# Designing a minibinder for killer suppression protein

The target is killer suppression protein from an Acidimicrobiia bacterium, possibly just one domain of it. The site spans its N-terminal segment and nearby helices, with both hydrophobic and charged side chains.

Target sequence: MKLNFESPRFGSLCINQKLLVRKYGRPVADKVESRLSHLLSAATLEEMRHLPGGCHELKGNRNGQLAVTLHGGYRLIFRPGGSPVEGDAGLDWSSVNNRDGDCGLPLAVVH

Starting binder, 82 residues: MSMKEQYEEGKKKYPDLVTDKDIKEMKDALRKYGDDMDKLTKTKAFQKLMKKVENAKSPEQIAFFFLFWMMMRKIVKEEKNQ

Co-folded model of the target and the binder:
């Protein structure tokens, strides 16, 4: 899927592994790279259901966002880009693809 | 669309963001230092990339620089496995 980064700061953190390790430690940093690689390679968001990390939708203040686990209780938060299809059962994960050019938007690493 | 196809599409959309010189310099740095981020972050090639990210004009340009970084690492790793 196509990824977009909202801020130069978060983009720099995802490129510069040294900064990522300094901020979160090696195990978290390695998982961030792994999860971003999975998002880049996936044809649709549905493929993330079958990969490690327990990818799931968030609720409450983060409604419309998704999380995957990293290490040590850290999670990578992202949202679908574009105009994803939402039905009565929630987000249609097969509708989130690189076809619309905005398939994934990594937002934060949170604890 | 594969990571390679996304990268090639991004090069067409942003022909001036990453030059043939930038590609060569990044590959040379990666060939010399591999995954040693302590050494890589001191190279001119990597410092130029980080400056370009800092000065990016849109989320899409940041994504393209991330994709460039991932592609250069993939290409060099594949060369070493041959």
């Amino acid at each position: 899927m196509k990824l977009n980064f909202e801020s130069p700061r978060f983009g720099s953190l995802c490129i510069n592994q040294k900064l990522l390790v300094r901020k979160y430690g090696r195990p978290v940093a390695d998982k961030v790279e792994s999860r971003l690689s999975h998002l880049l390679s996936a044809a649709t968001l549905e493929e993330m259901r079958h990969l490690p990390g327990g990818c799931h939708e968030l609720k409450g203040n983060r409604n419309g966002q998704l999380a995957v686990t990293l290490h040590g209780g850290y999670r990578l938060i992202f949202r679908p880009g574009g105009s994803p299809v939402e039905g009565d059962a929630g987000l249609d994960w097969s509708s989130v693809n690189n076809r619309d050019g905005d398939c994934g938007l990594p937002l934060a690493v949170v604890h | 669309m594969s990571m390679k196809e996304q990268y090639e599409e991004g090069k067409k959309k942003y022909p001036d963001l990453v030059t043939d010189k930038d590609i060569k310099e990044m590959k040379d740095a990666l060939r010399k230092y591999g995954d040693d981020m302590d050494k890589l972050t001191k190279t001119k090639a990597f410092q130029k990339l980080m400056k370009k990210v800092e000065n990016a004009k849109s989320p899409e340009q940041i994504a393209f620089f991330f994709l460039f970084w991932m592609m250069m690492r993939k290409i060099v790793k594949e060369e070493k496995n041959q």

All structures and outcomes here are computed, and none is measured. Each variant makes one mutation in the binder's parent sequence, the best design so far, and is compared with it.

## L to W at position 67

Problem: What does a large aromatic ring do here in helix 5?

Solution: The mutation is predicted to be damaging. Tryptophan meets target L40 just as leucine does. Binder E60 gains a salt bridge to target K2, but binder Q6 loses its hydrogen bond to the L40 backbone, so the ring may crowd this edge.

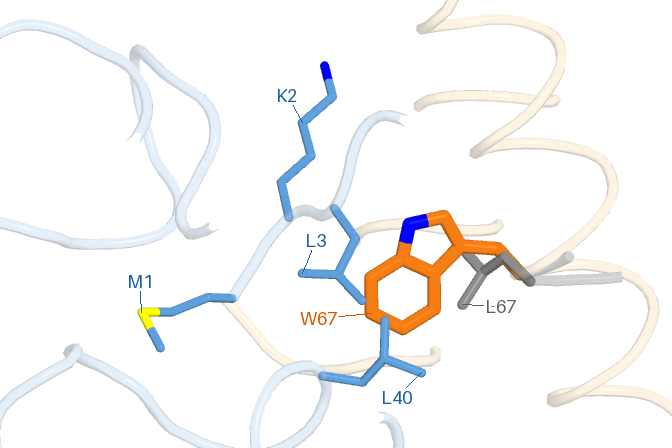
L to W at position 67 near target M1, K2, L3 and L40, with the old side chain gray, the new one orange and target residues blue. In every panel, a dashed line is a polar contact in that particular model; some don't hold up in repeat predictions, and the text doesn't count them.

## F to S at position 65

Problem: How does a small polar residue fare here in helix 5?

Solution: It is predicted to be tolerated, and the parent sequence stays. Both side chains only graze target I15, so the ring probably adds little to the interface.

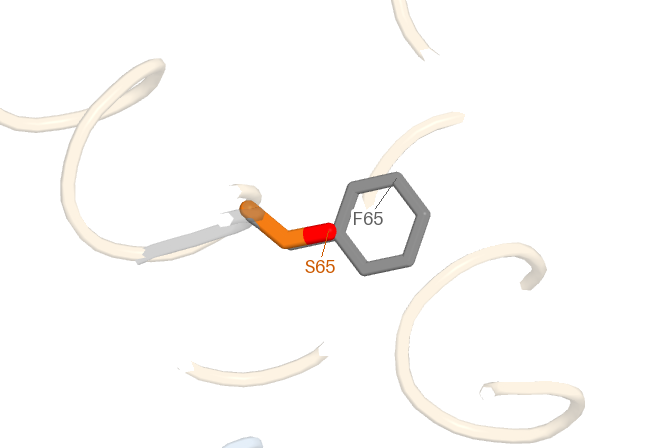
F to S at position 65, with no target residue close enough to draw.

## T to Q at position 41

Problem: What follows from a longer polar side chain in helix 3?

Solution: The predicted effect is negative. Both residues rest against target K18, and the contacts do not explain the difference.

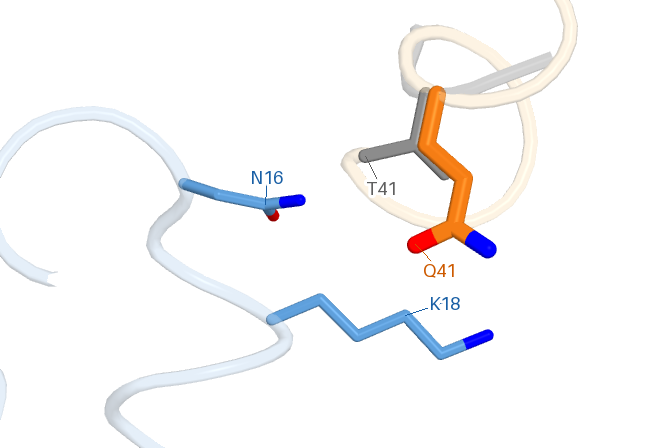
T to Q at position 41, beside target N16 and K18.

## I to N at position 62

Problem: How does an amide compare with a hydrocarbon early in helix 5?

Solution: The predicted loss is large. Isoleucine lies against target F5 and P8, whereas asparagine makes a hydrogen bond to the F5 backbone. That bond apparently cannot repay the lost hydrophobic contact.

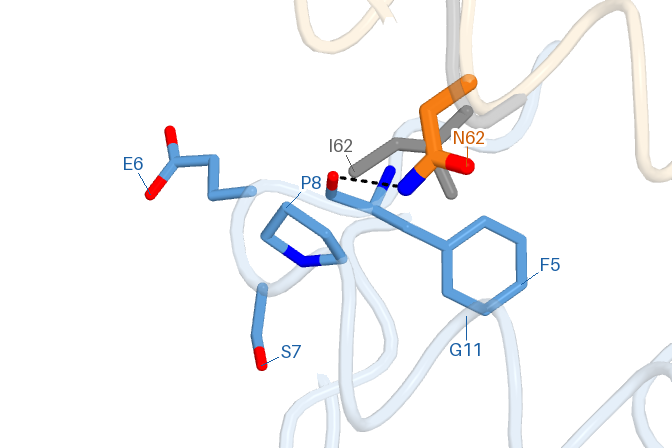
I to N at position 62, near target F5, P8 and G11.

## V to I at position 53

Problem: What does one extra carbon do in helix 4?

Solution: The variant is inferior by the score. Contact shifts from target S12 to P8, and binder W69 loses its hydrogen bond to the backbone of target I15. The added bulk may nudge the helices apart.

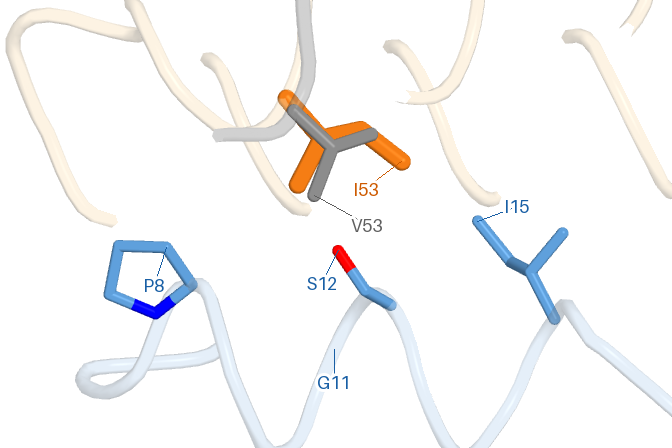
V to I at position 53, near target P8, S12 and I15.

## F to L at position 66

Problem: What happens when leucine replaces this ring in helix 5?

Solution: The mutation is predicted to strengthen binding, and this variant becomes the parent sequence. Phenylalanine touches target F5, C14, I15, L36 and L40, while leucine keeps F5 and I15. Binder V53 now reaches I15 as binder F46 leaves it, and binder P59 gains a backbone hydrogen bond with F5. The smaller side chain may let the binder settle more snugly into this hydrophobic patch.

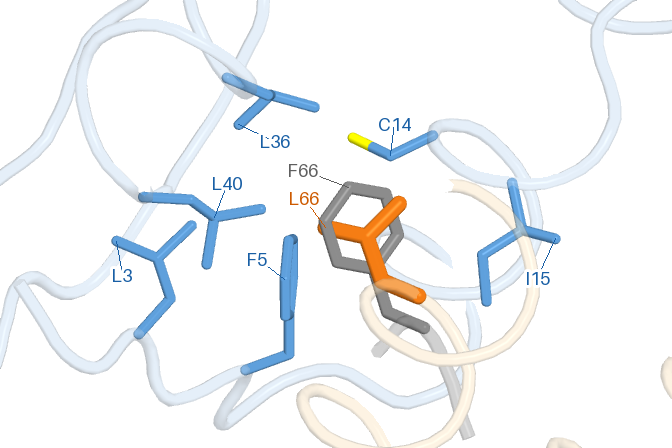
F to L at position 66, among target F5, C14, I15, L36 and L40.

## L to I at position 66

Problem: How does leucine's isomer behave at the same spot?

Solution: It is predicted to be very damaging. Isoleucine keeps target F5 and I15 and adds G11, but binder V53, A63 and M70 lose contact with target I15, L3 and E33, respectively. Branching next to the backbone probably disturbs the surrounding fit.

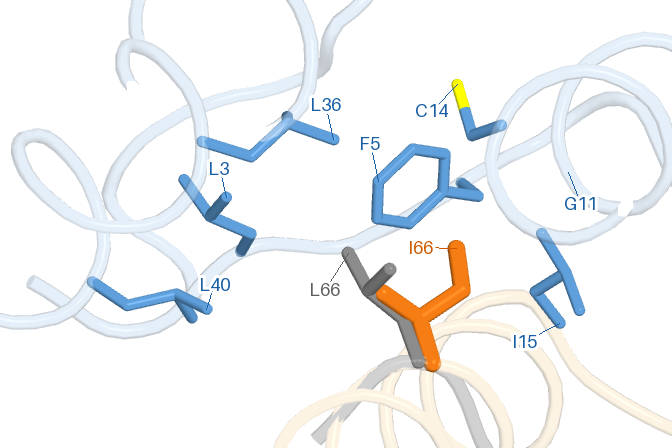
L to I at position 66, among target F5, G11 and I15.

## V to L at position 53

Problem: What does leucine's longer reach do in helix 4?

Solution: The predicted effect is strongly negative. Leucine adds target P8 and G11 to valine's S12 and I15, yet binder M50 leaves target N16, and W69's hydrogen bond to I15 disappears. Both larger residues tried here break that bond, which suggests limited room.

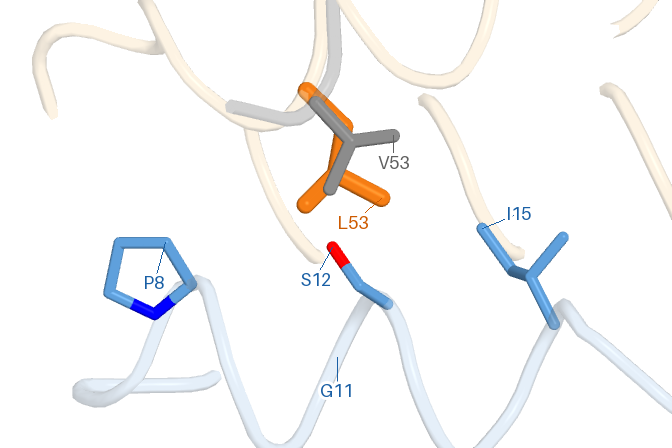
V to L at position 53, near target P8, G11, S12 and I15.

## L to A at position 66

Problem: What follows from trimming this side chain to a methyl group?

Solution: A large predicted loss follows. The binder can no longer be placed reliably, so its new contacts are unknown. Alanine is probably too short to fill leucine's space against target F5 and I15.

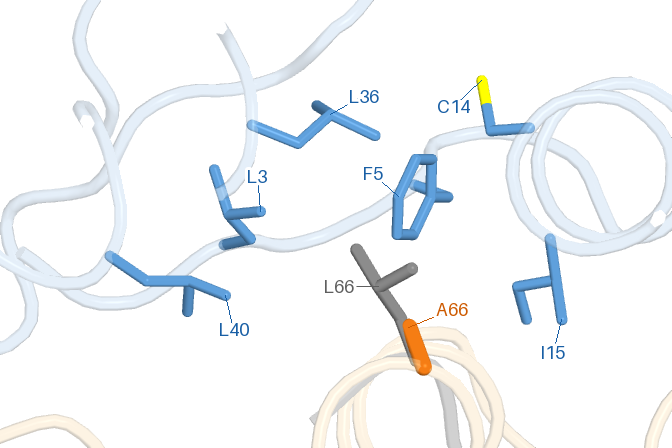
L to A at position 66, near target F5, I15 and L36.

## L to M at position 67

Problem: How does a flexible, unbranched side chain fare here in helix 5?

Solution: The predicted effect is neutral, and the parent sequence is retained. Methionine preserves the contact with target L40. Being close to leucine in size, it presumably fits more easily than tryptophan.

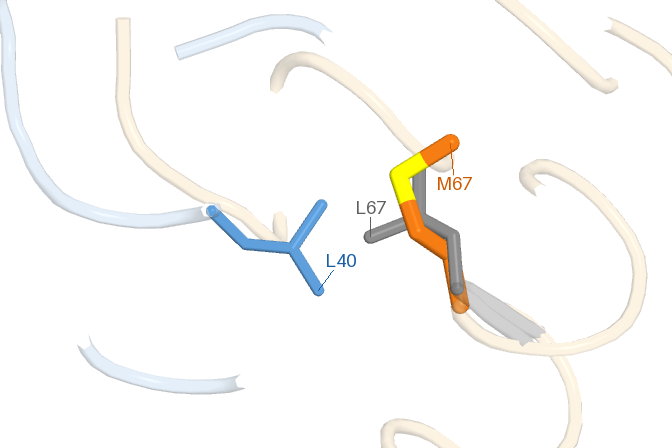
L to M at position 67, beside target L40.

## E to Q at position 9

Problem: What does removing a negative charge from helix 1 do?

Solution: The mutation is predicted to be tolerated, though it is not carried forward. Glutamate only brushes target K2, and glutamine has no consistent partner. The charge seems to matter little in this parent sequence.

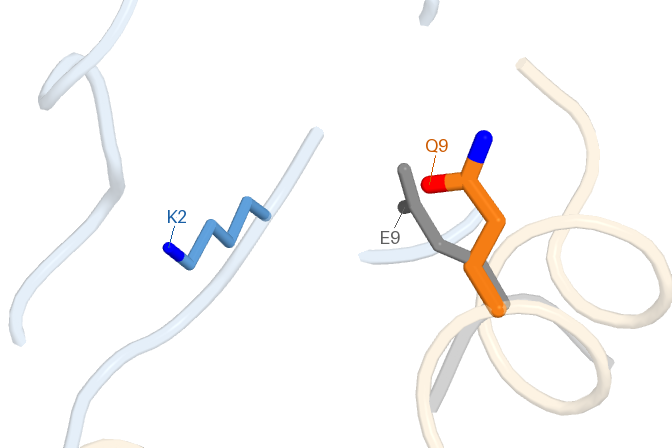
E to Q at position 9, near target K2.

## Q to D at position 6

Problem: How does a shorter, acidic residue fare in helix 1?

Solution: It is predicted to weaken binding greatly. Glutamine's hydrogen bond to the backbone of target L40 gives way to one with target N98. Glutamine's reach and ability to donate a hydrogen bond, both missing in aspartate, probably suit this spot.

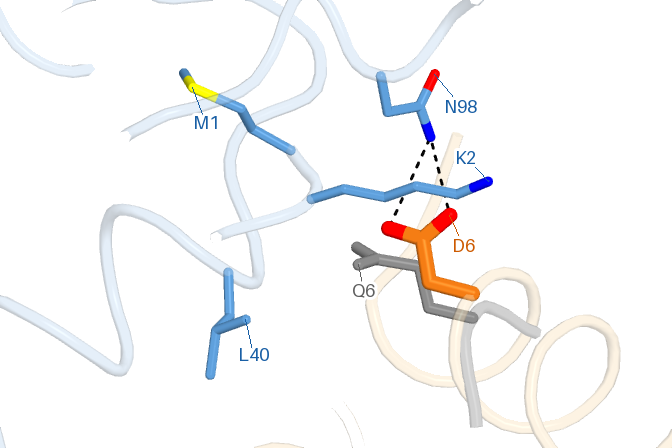
Q to D at position 6, near target K2, L40 and N98.

## M to L at position 50

Problem: What happens when this helix 4 side chain becomes branched?

Solution: The result is a predicted loss. Methionine lies across target S12, I15 and N16, which leucine hardly reaches, and binder V53 also loses I15. Methionine's length and flexibility seem useful here.

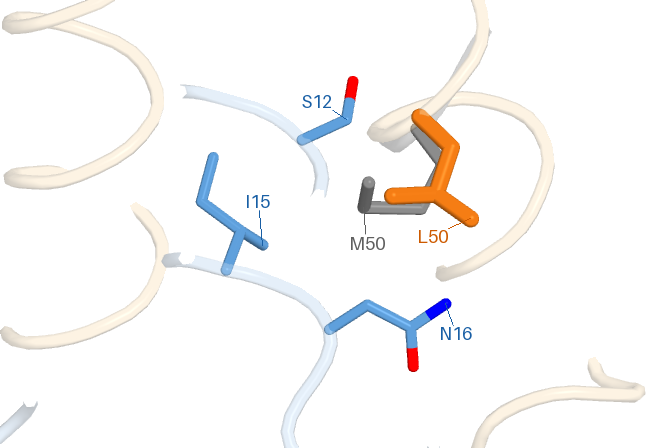
M to L at position 50, near target S12, I15 and N16.

## I to L at position 62

Problem: What does moving the branch point do early in helix 5?

Solution: This variant is inferior by the score. Leucine keeps target F5 and P8 and adds G11, while binder D38 loses its salt bridge to target K18 and binder M50 leaves target S12. Other contacts form, leaving the cause unclear, though shape may matter alongside hydrophobicity.

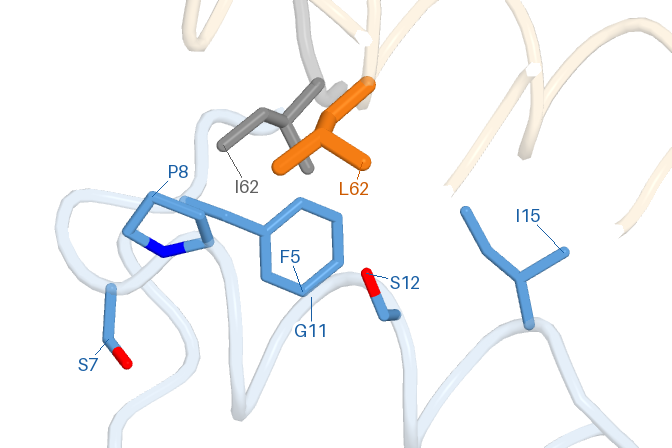
I to L at position 62, near target F5, P8 and G11.

## M to L at position 70

Problem: How does leucine compare with methionine farther along helix 5?

Solution: The mutation is predicted to be advantageous and joins L66 in the parent sequence. Both residues touch target E33 and L36. Binder Q6, D35 and T41 gain contacts with target K2, R26 and Q17, respectively, while the D38 salt bridge and the M50 contact with S12 are among those lost. The less flexible leucine may steady the fit, but the contacts do not settle why.

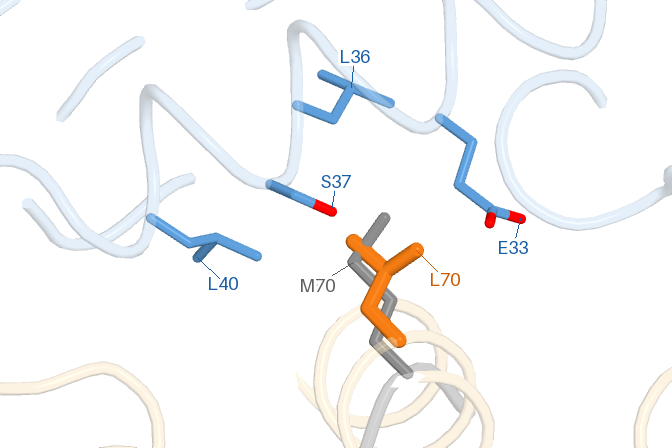
M to L at position 70, near target E33, L36 and L40.

## F to R at position 65

Problem: What does a long, positively charged residue do here in helix 5?

Solution: The predicted loss is large. Arginine, like phenylalanine, only skims target I15. Elsewhere, binder D35 and E60 lose hydrogen bonds to target R26 and N4, although the D38 salt bridge returns. Since serine is tolerated in an earlier parent sequence, arginine's charge or length is a likelier cause than the missing ring.

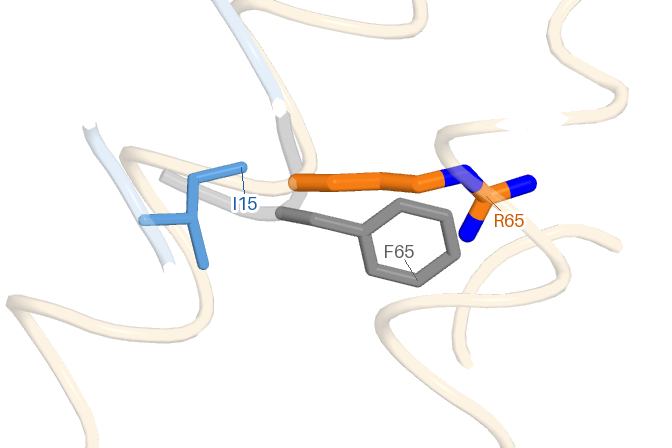
F to R at position 65, near target I15.

## A to G at position 63

Problem: What follows from removing a methyl group in helix 5?

Solution: The predicted effect is neutral, so alanine stays. Its contact with target F5 fades to a light touch on L3 and F5. Binder Q6 and E9 lose target K2, while binder D38 regains target K18, and these shifts may offset each other.

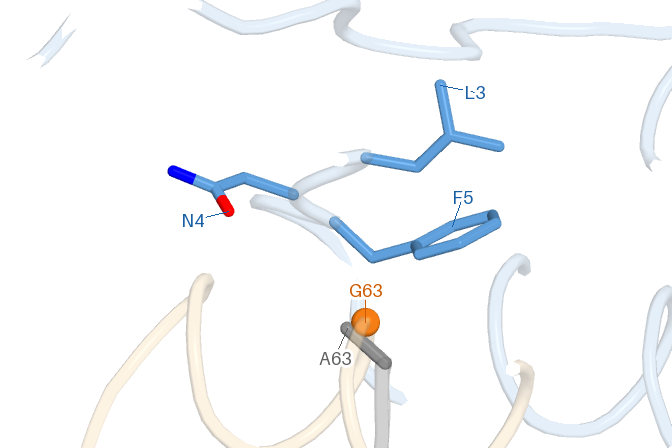
A to G at position 63, near target L3, N4 and F5.

## M to Y at position 37

Problem: How does a polar aromatic residue fare in helix 3?

Solution: It is predicted to be tolerated, leaving the parent sequence unchanged. Tyrosine keeps target Q17, adds V21 and R26, and forms a hydrogen bond to target D30. These extra contacts bring no clear predicted gain, perhaps because they lie at the rim.

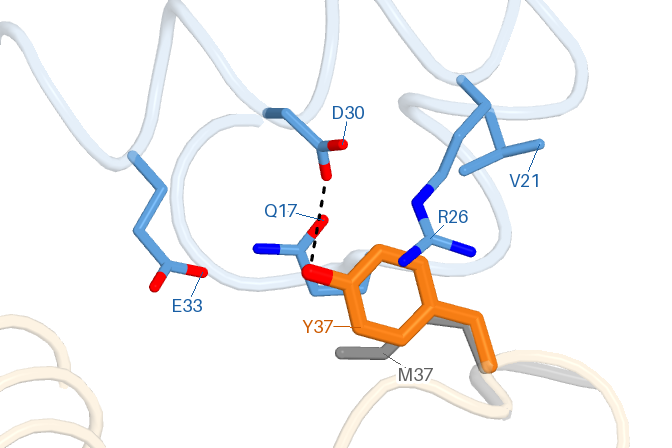
M to Y at position 37, near target Q17, V21, R26 and D30.

## The resulting design

The best design carries two mutations, F to L at position 66 and M to L at position 70. It is far superior to the start by the score, and its interface is predicted with confidence.

Final sequence: MSMKEQYEEGKKKYPDLVTDKDIKEMKDALRKYGDDMDKLTKTKAFQKLMKKVENAKSPEQIAFFLLFWLMMRKIVKEEKNQ

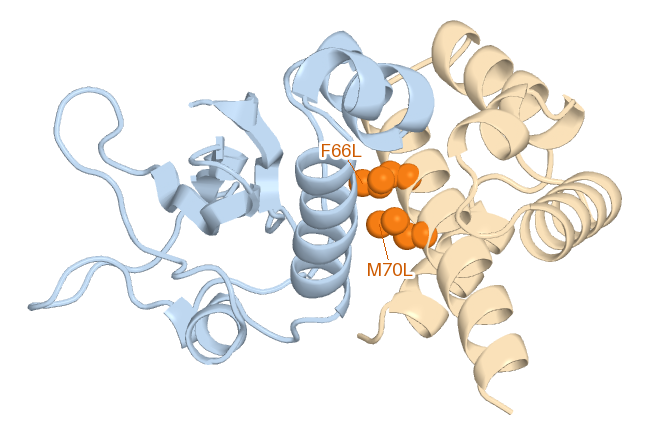
The whole final complex, with the target pale blue, the binder pale orange and side chains that differ from the start as orange spheres.

## What this target wants

The predictions favor a closely fitted hydrophobic face on binder helix 5: isoleucine at 62 against target F5 and P8, leucine at 66 against F5, I15 and L36, leucine or methionine at 67 against L40, and leucine at 70 against E33 and L36. In helix 4, they favor compact valine at 53 and flexible methionine at 50, both beside target I15.

Around this core, they favor binder Q6 for its hydrogen bond to the backbone of target L40, and T41 beside target K18. Binder R73 and K77 form modelled salt bridges with target E33, and binder W69 lies against target I15 and Q17, but none of the three is varied. Binder positions 9, 37 and 63 accept the mutations tried.

The predictions argue against extra bulk at binder position 53, tryptophan at 67, asparagine or leucine at 62, isoleucine or alanine at 66, aspartate at 6 and arginine at 65. Across these variants, side-chain shape appears to matter more than touching additional target residues.